The surface covered by this binder lies on a YfjD family protein from Bacillaceae, whose sequence here may be only one domain of the whole. It combines the greasy end of a helix, the faces of neighbouring strands with their exposed lysines, and the loops between them. The binder is a 67-residue minibinder that lays two helices across this patch. Every structure and every ranking described below was computed, and no experiment stands behind any of them.

Target sequence: MQDKHIKMKPSNILRVWSGLFTIGGTFVCAFLAWQGLKFNSSYSLLYLGTGVFLFPFFANMMFWGLPAYIPGKVIFEIIPGENGIIKSKNKVVPIREINDIEMVRNILTLYNSIRIKTTDGKNIYIKTYNVIPDYGFFEAIDNYAFPYMNPYAKEVWNRKIENNQLLKDLNFVRKDHKIDQ
Starting binder sequence: SLKEPLKKIFRIIYFFHILFIIFFAEVLLEENKDDPEYQKEILQMAISEVMNTIDDLDDIEEYIDAN

The two are predicted to dock like this:
């Protein structure tokens, strides 16, 4: 039987939006600093101060997000099956060893990460670069990982689906596989 | 060619990203010294982000070499 790899790749719409924000912010801050250096307005110091102060923030975000734009970038893979795994480059987690999987905001980077809590109490964080939409994340996990989760993880996941307002607003429909047997 | 200077620039930028991760993690560990379980989460997150940054640099250098 052939192994099936579900490759989660960056959304092109989110790539464009993130690029406009980070690169655009970088150039706007550079422009403001340049305009402030002219000293030709009563607001020149405001323009200079704002540009110089915010430029490191936007430039840092631009470089931090840059790997998401590599053609063919794969954020994570799901290999379904009884011995299935979720992997991202050097991180490999057996699906049966997942207690909880969730999209969380990473407070160190302010970017979203996929947090996997394992049965041995460890947390594994997969960087998403903010290019994986929440709906796509829920759909991929529910379709391809959920059937092979342990009973505890299935219960936790079911409650997430039921309690998620975004999924309710979008009329998220779960596939009828092993859930109702 | 321009491959090696470009890789050096990214190595420097990503080295400073790692320093930023470590510094911010130390700040958060101190702010949460009364919560050991959250400190454990912060530490695991910092380790993961350092490793993610190293992996990102490898991906970027691989792309530069191919193009």
């Amino acid at each position: 039987m052939q192994d099936k790899h579900i490759k989660m790749k960056p959304s092109n719409i989110l790539r464009v939006w993130s690029g406009l924000f980070t690169i655009g912010g970088t150039f706007v801050c550079a422009f403001l600093a340049w305009q402030g250096l002219k000293f030709n307005s009563s607001y020149s110091l405001l323009y200079l101060g704002t540009g110089v102060f915010l430029f490191p923030f936007f430039a840092n975000m631009m470089f931090w997000g840059l790997p998401a734009y590599i053609p063919g970038k794969v954020i994570f893979e799901i290999i379904p099956g009884e011995n299935g795994i979720i992997k991202s480059k050097n991180k490999v987690v057996p699906i049966r060893e997942i207690n909880d999987i969730e999209m969380v905001r990473n407070i160190l980077t302010l970017y979203n990460s996929i947090r996997i809590k394992t049965t041995d109490g460890k947390n594994i964080y997969i960087k998403t670069y903010n290019v994986i939409p929440d709906y796509g994340f829920f759909e991929a996990i529910d379709n391809y990982a959920f059937p092979y989760m342990n009973p505890y993880a299935k219960e936790v996941w079911n409650r997430k689906i039921e309690n998620n307002q975004l999924l309710k607003d979008l009329n998220f429909v779960r596939k009828d596989h092993k859930i109702d047997q | 060619s321009l491959k090696e200077p470009l890789k050096k620039i990214f190595r420097i930028i990503y080295f400073f990203h790692i320093l930023f991760i470590i510094f911010f993690a130390e700040v958060l560990l101190e702010e949460n010294k009364d919560d050991p379980e959250y400190q454990k989460e912060i530490l695991q997150m910092a380790i993961s982000e350092v490793m993610n940054t190293i992996d990102d640099l490898d991906d970027i250098e691989e792309y530069i070499d191919a193009n």

In the starting model, helix 1 of the binder ran along the target's helix. F10 and I13 rested on F63, Y14 hydrogen-bonded to the backbone of F63, and H17 hydrogen-bonded to N60. Further along, F24 and L28 reached the target loop at I107 and L108. Helix 2 crossed the strands. M45 sat over the same loop, Q44 met N123, and N52 hydrogen-bonded to K91. Towards its end, acidic residues faced target lysines, D56 pairing with K127 and D59 with K73 and K89, while I60 and Y63 covered P67, I70 and P71. This design was the first reference. Each variant was compared with the reference of the moment and replaced it only when predicted to be better.

Variant M45->A, scored against the target: a predicted loss in affinity. M45, in helix 2, had lain across N106, I107, L108 and Y125 of the target, and the alanine kept only Y125. The likely reason is size, since the short side chain left the loop largely uncovered. The reference was unchanged.

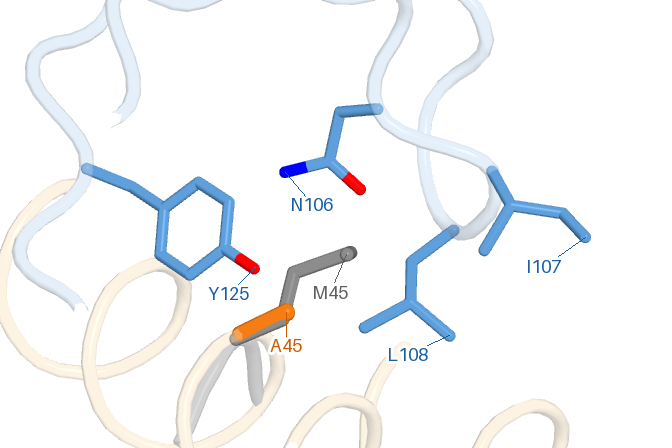
Close-up of M45->A, with the old side chain in gray, the new one in orange and target residues N106, I107, L108 and Y125 in blue. Dashes in these pictures mark polar contacts in a single prediction; the description keeps to bonds found in a majority of the models.

The binder bearing D56->N was predicted to stick to the target worse than the reference. D56, late in helix 2, had formed a salt bridge with K127 and a hydrogen bond with Y129. The asparagine kept the bond to Y129 and gained one to the backbone of W64, but it touched K127 without a salt bridge. Loss of the negative charge beside a lysine probably outweighed the new contact. The aspartate stayed.

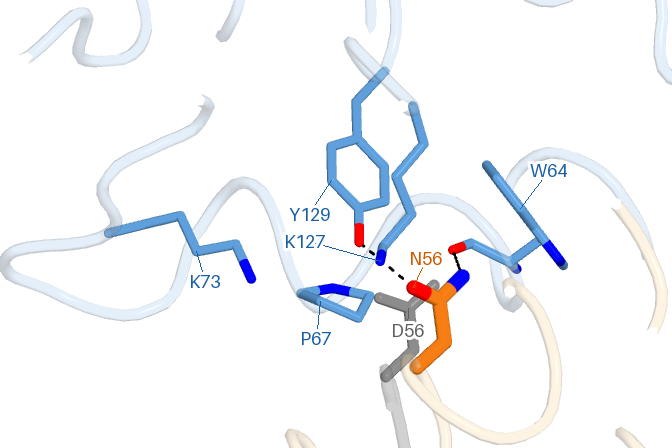
Close-up of D56->N beside target residues W64, P67, K127 and Y129.

Introduced into this binder, F10->Y was a predicted setback for binding. F10, near the start of helix 1, had rested on both F63 and L66 of the target, whereas the tyrosine met only L66. The added hydroxyl perhaps suited this greasy spot poorly. The reference kept its phenylalanine.

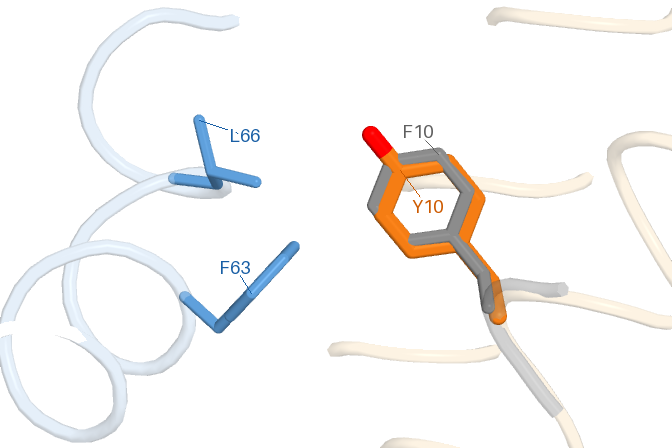
Close-up of F10->Y with target residues F63 and L66.

Variant A25->G, scored against the target: no predicted change in affinity. A25, in helix 1, touched L108 only lightly, and so did the glycine. With so little side chain at stake, there was presumably little to lose, although M45 nearby gave up its contact with I107. The mutation was not carried forward.

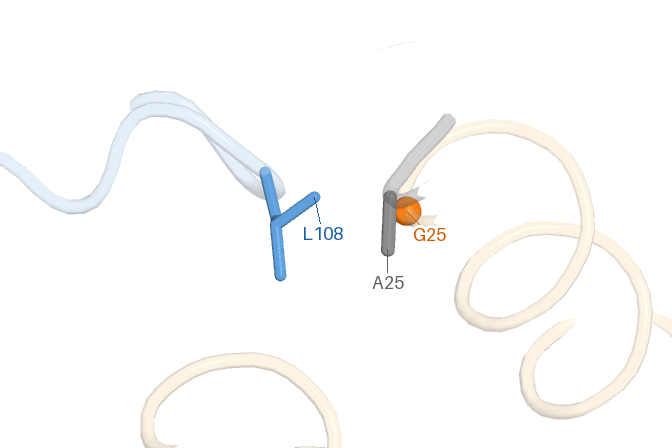
Close-up of A25->G near target residue L108.

The binder bearing D56->F was predicted to stick to the target far worse than the reference. The model no longer placed this binder reliably, so its new contacts cannot be read. What phenylalanine could not supply was the charge that D56 had offered K127, a loss shared with the milder failure of asparagine here. That is a plausible cause, not a demonstrated one. The aspartate stayed again.

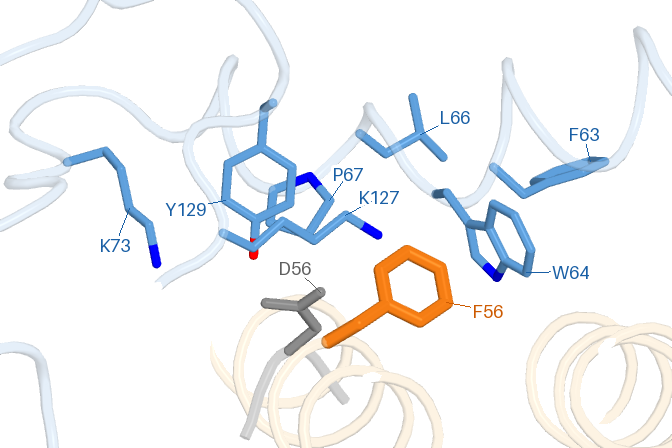
Close-up of D56->F with target residues W64, P67, K127 and Y129 among those drawn.

Introduced together into this binder, Y38->P/E41->R were a predicted setback for binding. Both positions lie early in helix 2. Y38 had no lasting contact with the target and the proline made none, while E41 had formed a salt bridge with R115 that the arginine replaced with a light touch on R115 and Y125. Like charges near R115 may have hurt, but proline also tends to disturb helices, and the pair cannot be separated. Neither mutation was kept.

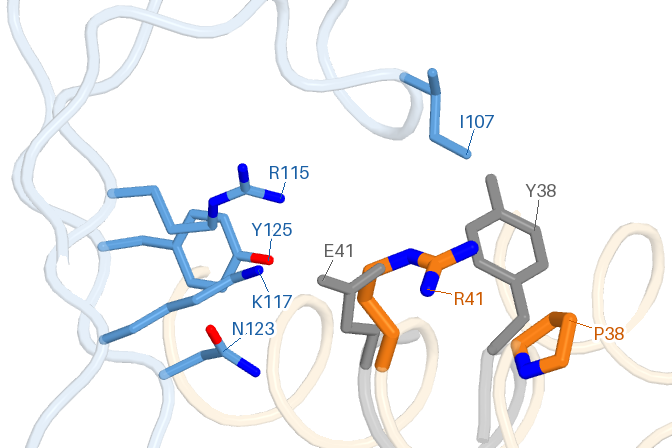
Close-up of Y38->P/E41->R with target residues I107, R115, N123 and Y125 among those drawn.

Variant I60->R, scored against the target: a large predicted loss in affinity. I60, near the end of helix 2, had lain against P67 of the target. With arginine there, the model gave no dependable placement of the binder, and hence no contacts to compare. A long, charged side chain was probably a poor substitute for a greasy one against proline. The isoleucine remained.

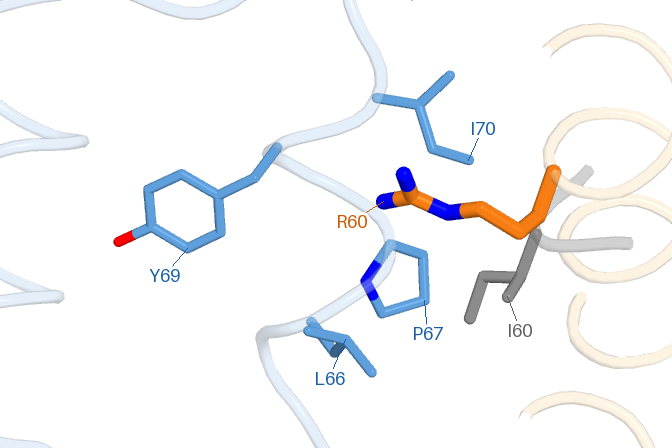
Close-up of I60->R with target residues L66, P67, Y69 and I70.

The binder bearing F24->E was predicted to stick to the target better than the reference. F24, in the second half of helix 1, had rested on L108, and the glutamate still did. The only other change was a new contact between N52 and K127. These contacts do not explain the gain, though they suggest that an aromatic ring was not needed at this position. F24->E was carried forward into a new reference.

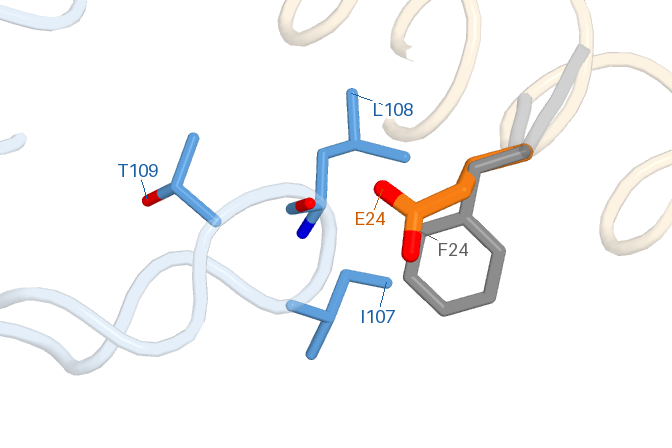
Close-up of F24->E with target residues I107, L108 and T109.

Introduced into this binder, E49->D was a predicted neutral change for binding. E49, in the middle of helix 2, hydrogen-bonded to N106 and also lay against N106 and T109. The shorter aspartate kept the hydrogen bond but lost the rest, and N52 let go of K127. Retaining the acid and its bond to N106 may have been enough to hold the prediction level. The glutamate was retained.

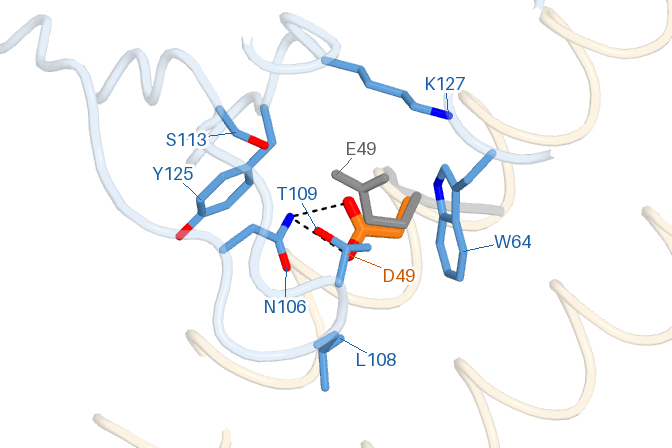
Close-up of E49->D with target residues N106, T109 and K127 among those drawn.

Variant N52->K, scored against the target: a large predicted loss in affinity. N52, in helix 2 over the strands, had hydrogen-bonded to K91 and to the backbone of Y125, and had touched K127. The lysine lost both hydrogen bonds and lay along Y125, I126 and K127, with its charge close to that of K91. Repulsion between like charges is the likeliest cause. The asparagine stayed for the time being.

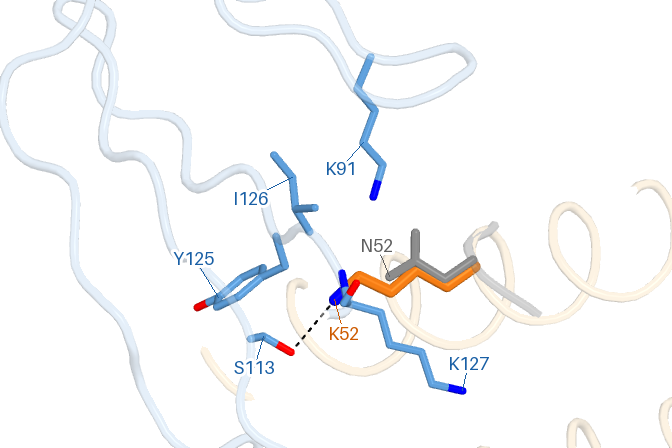
Close-up of N52->K with target residues K91, Y125, I126 and K127 among those drawn.

The binder bearing L28->Y was predicted to stick to the target as well as the reference. L28, close to the end of helix 1, had rested on I107, and the tyrosine covered I107 and L108. The larger ring reached further, but its polar hydroxyl may have offset that benefit. The leucine was kept.

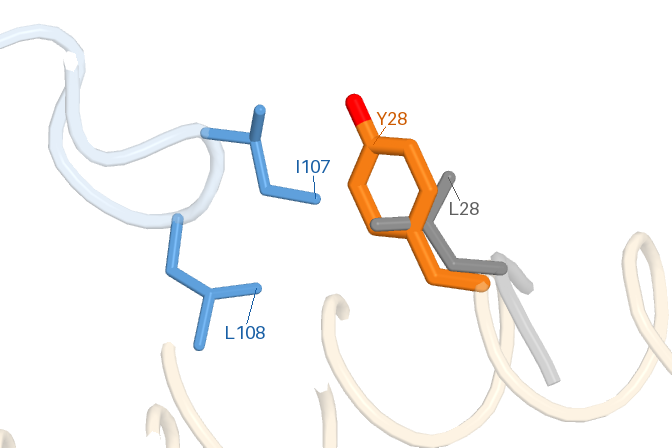
Close-up of L28->Y with target residues I107 and L108.

Introduced together into this binder, Q39->R/N52->F were a predicted improvement for binding. Position 39, early in helix 2, had no lasting contact with the target before or after. At position 52, the asparagine's hydrogen bonds to K91 and the backbone of Y125 gave way to broad contact between the phenylalanine and S113, Y125, I126 and K127. Elsewhere E41 lost its salt bridge with R115. The new aromatic surface is the likelier source of the gain, but the two mutations were not tested apart. Both were carried forward.

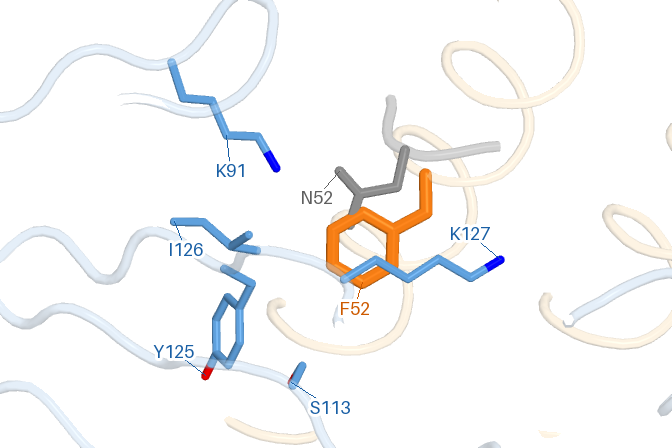
Close-up of N52->F, from the variant Q39->R/N52->F, with target residues K91, S113, Y125, I126 and K127.

Variant E31->L, scored against the target: a predicted loss in affinity. E31, at the far end of helix 1, had no lasting contact with the target, and neither did the leucine. The differences lay elsewhere: L28 left L108, Y38 left I107 and E49 lost a hydrogen bond to W64, while H17 gained contact with W64. Nothing at position 31 itself accounts for the result. The glutamate stayed.

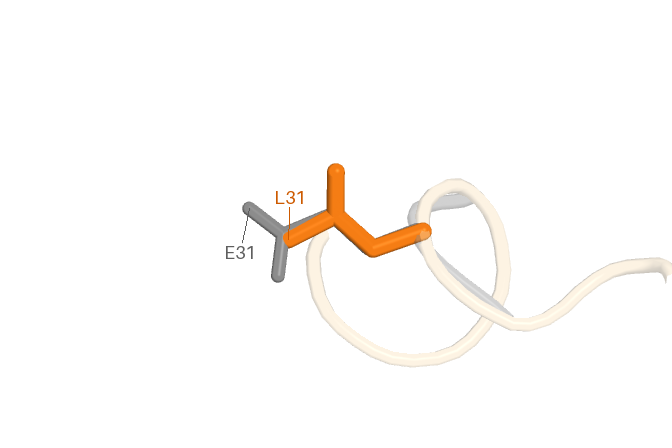
Close-up of E31->L, where no target residue is close enough to be drawn.

The binder bearing Q44->E was predicted to stick to the target better than the reference. Q44, in helix 2, had hydrogen-bonded to N123 and lain against it. The glutamate kept both contacts and added a hydrogen bond to Y125, which may account for the gain. Q44->E joined the mutations carried forward.

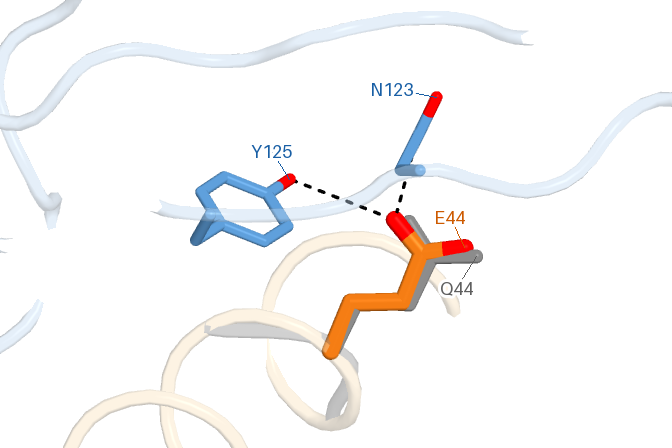
Close-up of Q44->E with target residues N123 and Y125.

Introduced into this binder, F10->D was a predicted setback for binding. The phenylalanine had covered F63 and L66, while the aspartate made only a faint contact with F63. A small charged group probably suited this greasy surface poorly, and new contacts from D56 to K127 and I60 to L66 did not make up the difference. The phenylalanine stayed.

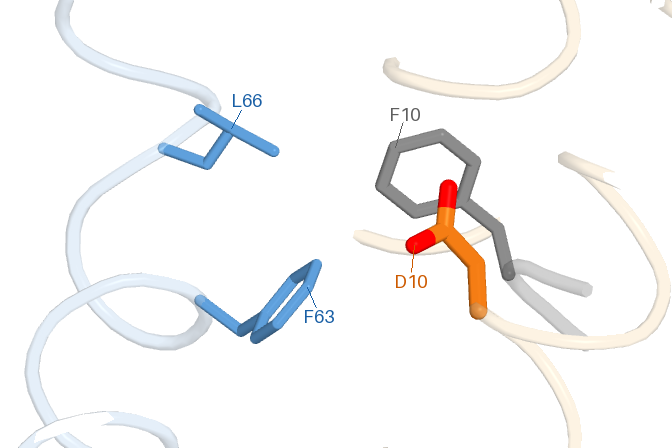
Close-up of F10->D with target residues F63 and L66.

Variant L28->I, scored against the target: a predicted loss in affinity. The leucine had rested firmly on L108, but the isoleucine only grazed I107 and L108, and Y38 lost its contact with I107. The two residues are equally greasy, so the difference was perhaps one of shape. The leucine was retained.

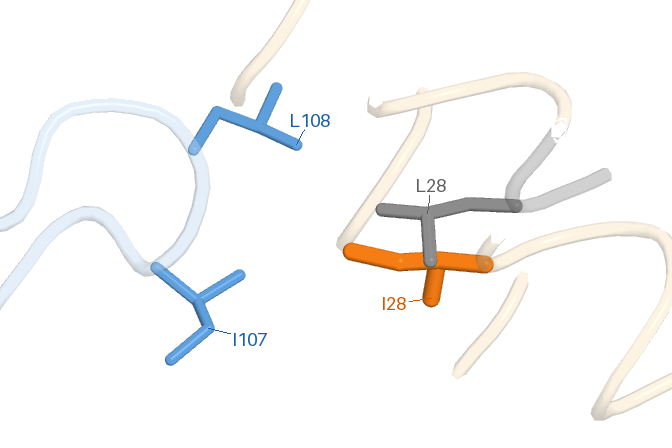
Close-up of L28->I with target residues I107 and L108.

The binder bearing E24->V/S48->H was predicted to stick to the target worse than the reference. The valine still touched L108, and the histidine, in helix 2, still lay against Y125 as the serine had. I42 lost contact with I107, while H17 and M45 gained contacts. These changes do not explain the decline, nor can it be assigned to either mutation. Both were dropped.

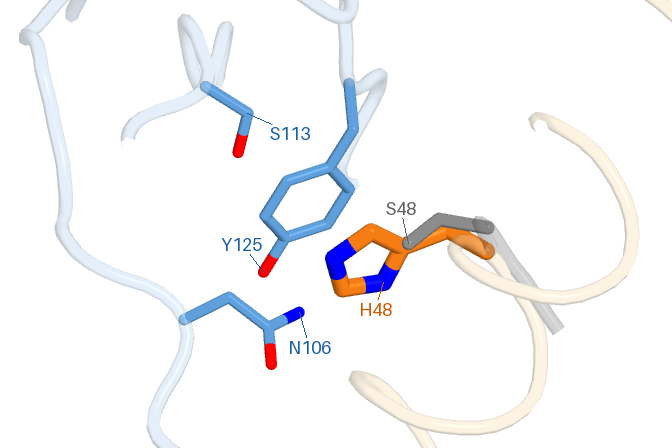
Close-up of S48->H, from the variant E24->V/S48->H, with target residues N106, S113 and Y125.

The best design overall was therefore the one that gained Q44->E. It carried F24->E, Q39->R, N52->F and Q44->E, and was predicted to bind far better than the starting binder.

Final binder sequence: SLKEPLKKIFRIIYFFHILFIIFEAEVLLEENKDDPEYRKEILEMAISEVMFTIDDLDDIEEYIDAN

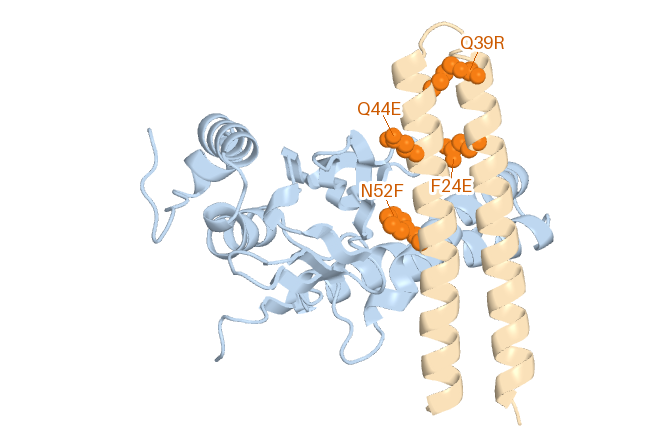
The whole final complex, with the target in pale blue, the binder in pale orange and the side chains that differ from the start as orange spheres.

Taken together, the predictions favored a binder that matched each part of this surface in kind. Against the target's helix, position 10 called for a fully greasy aromatic residue over F63 and L66, since both tyrosine and aspartate were predicted to be worse. Position 60 favored a greasy side chain against P67, and arginine there was to be avoided.

At the loop formed by I107 and L108, position 45 needed a side chain with the reach of methionine. Leucine served well at position 28, where tyrosine was a neutral alternative and isoleucine a poorer one. Position 24 favored glutamate over phenylalanine, for reasons the contacts leave open. Valine there appeared only in a losing pair, so it remains unjudged.

Over the strands, the exposed lysines discouraged added positive charge. Lysine at position 52 was predicted to be much worse, whereas phenylalanine accompanied a gain, though Q39->R was introduced with it. Position 44 favored glutamate, beside N123 and Y125, and position 49 tolerated either acid near N106. Position 56 favored aspartate, which paired with K127. Neither neutral replacement matched it, and phenylalanine was much the worse of the two.

Some lessons stay tentative. Proline at 38 and arginine at 41 failed only as a pair, as did valine at 24 and histidine at 48. The loss from leucine at 31 also shows that a position without target contact cannot be assumed free to change.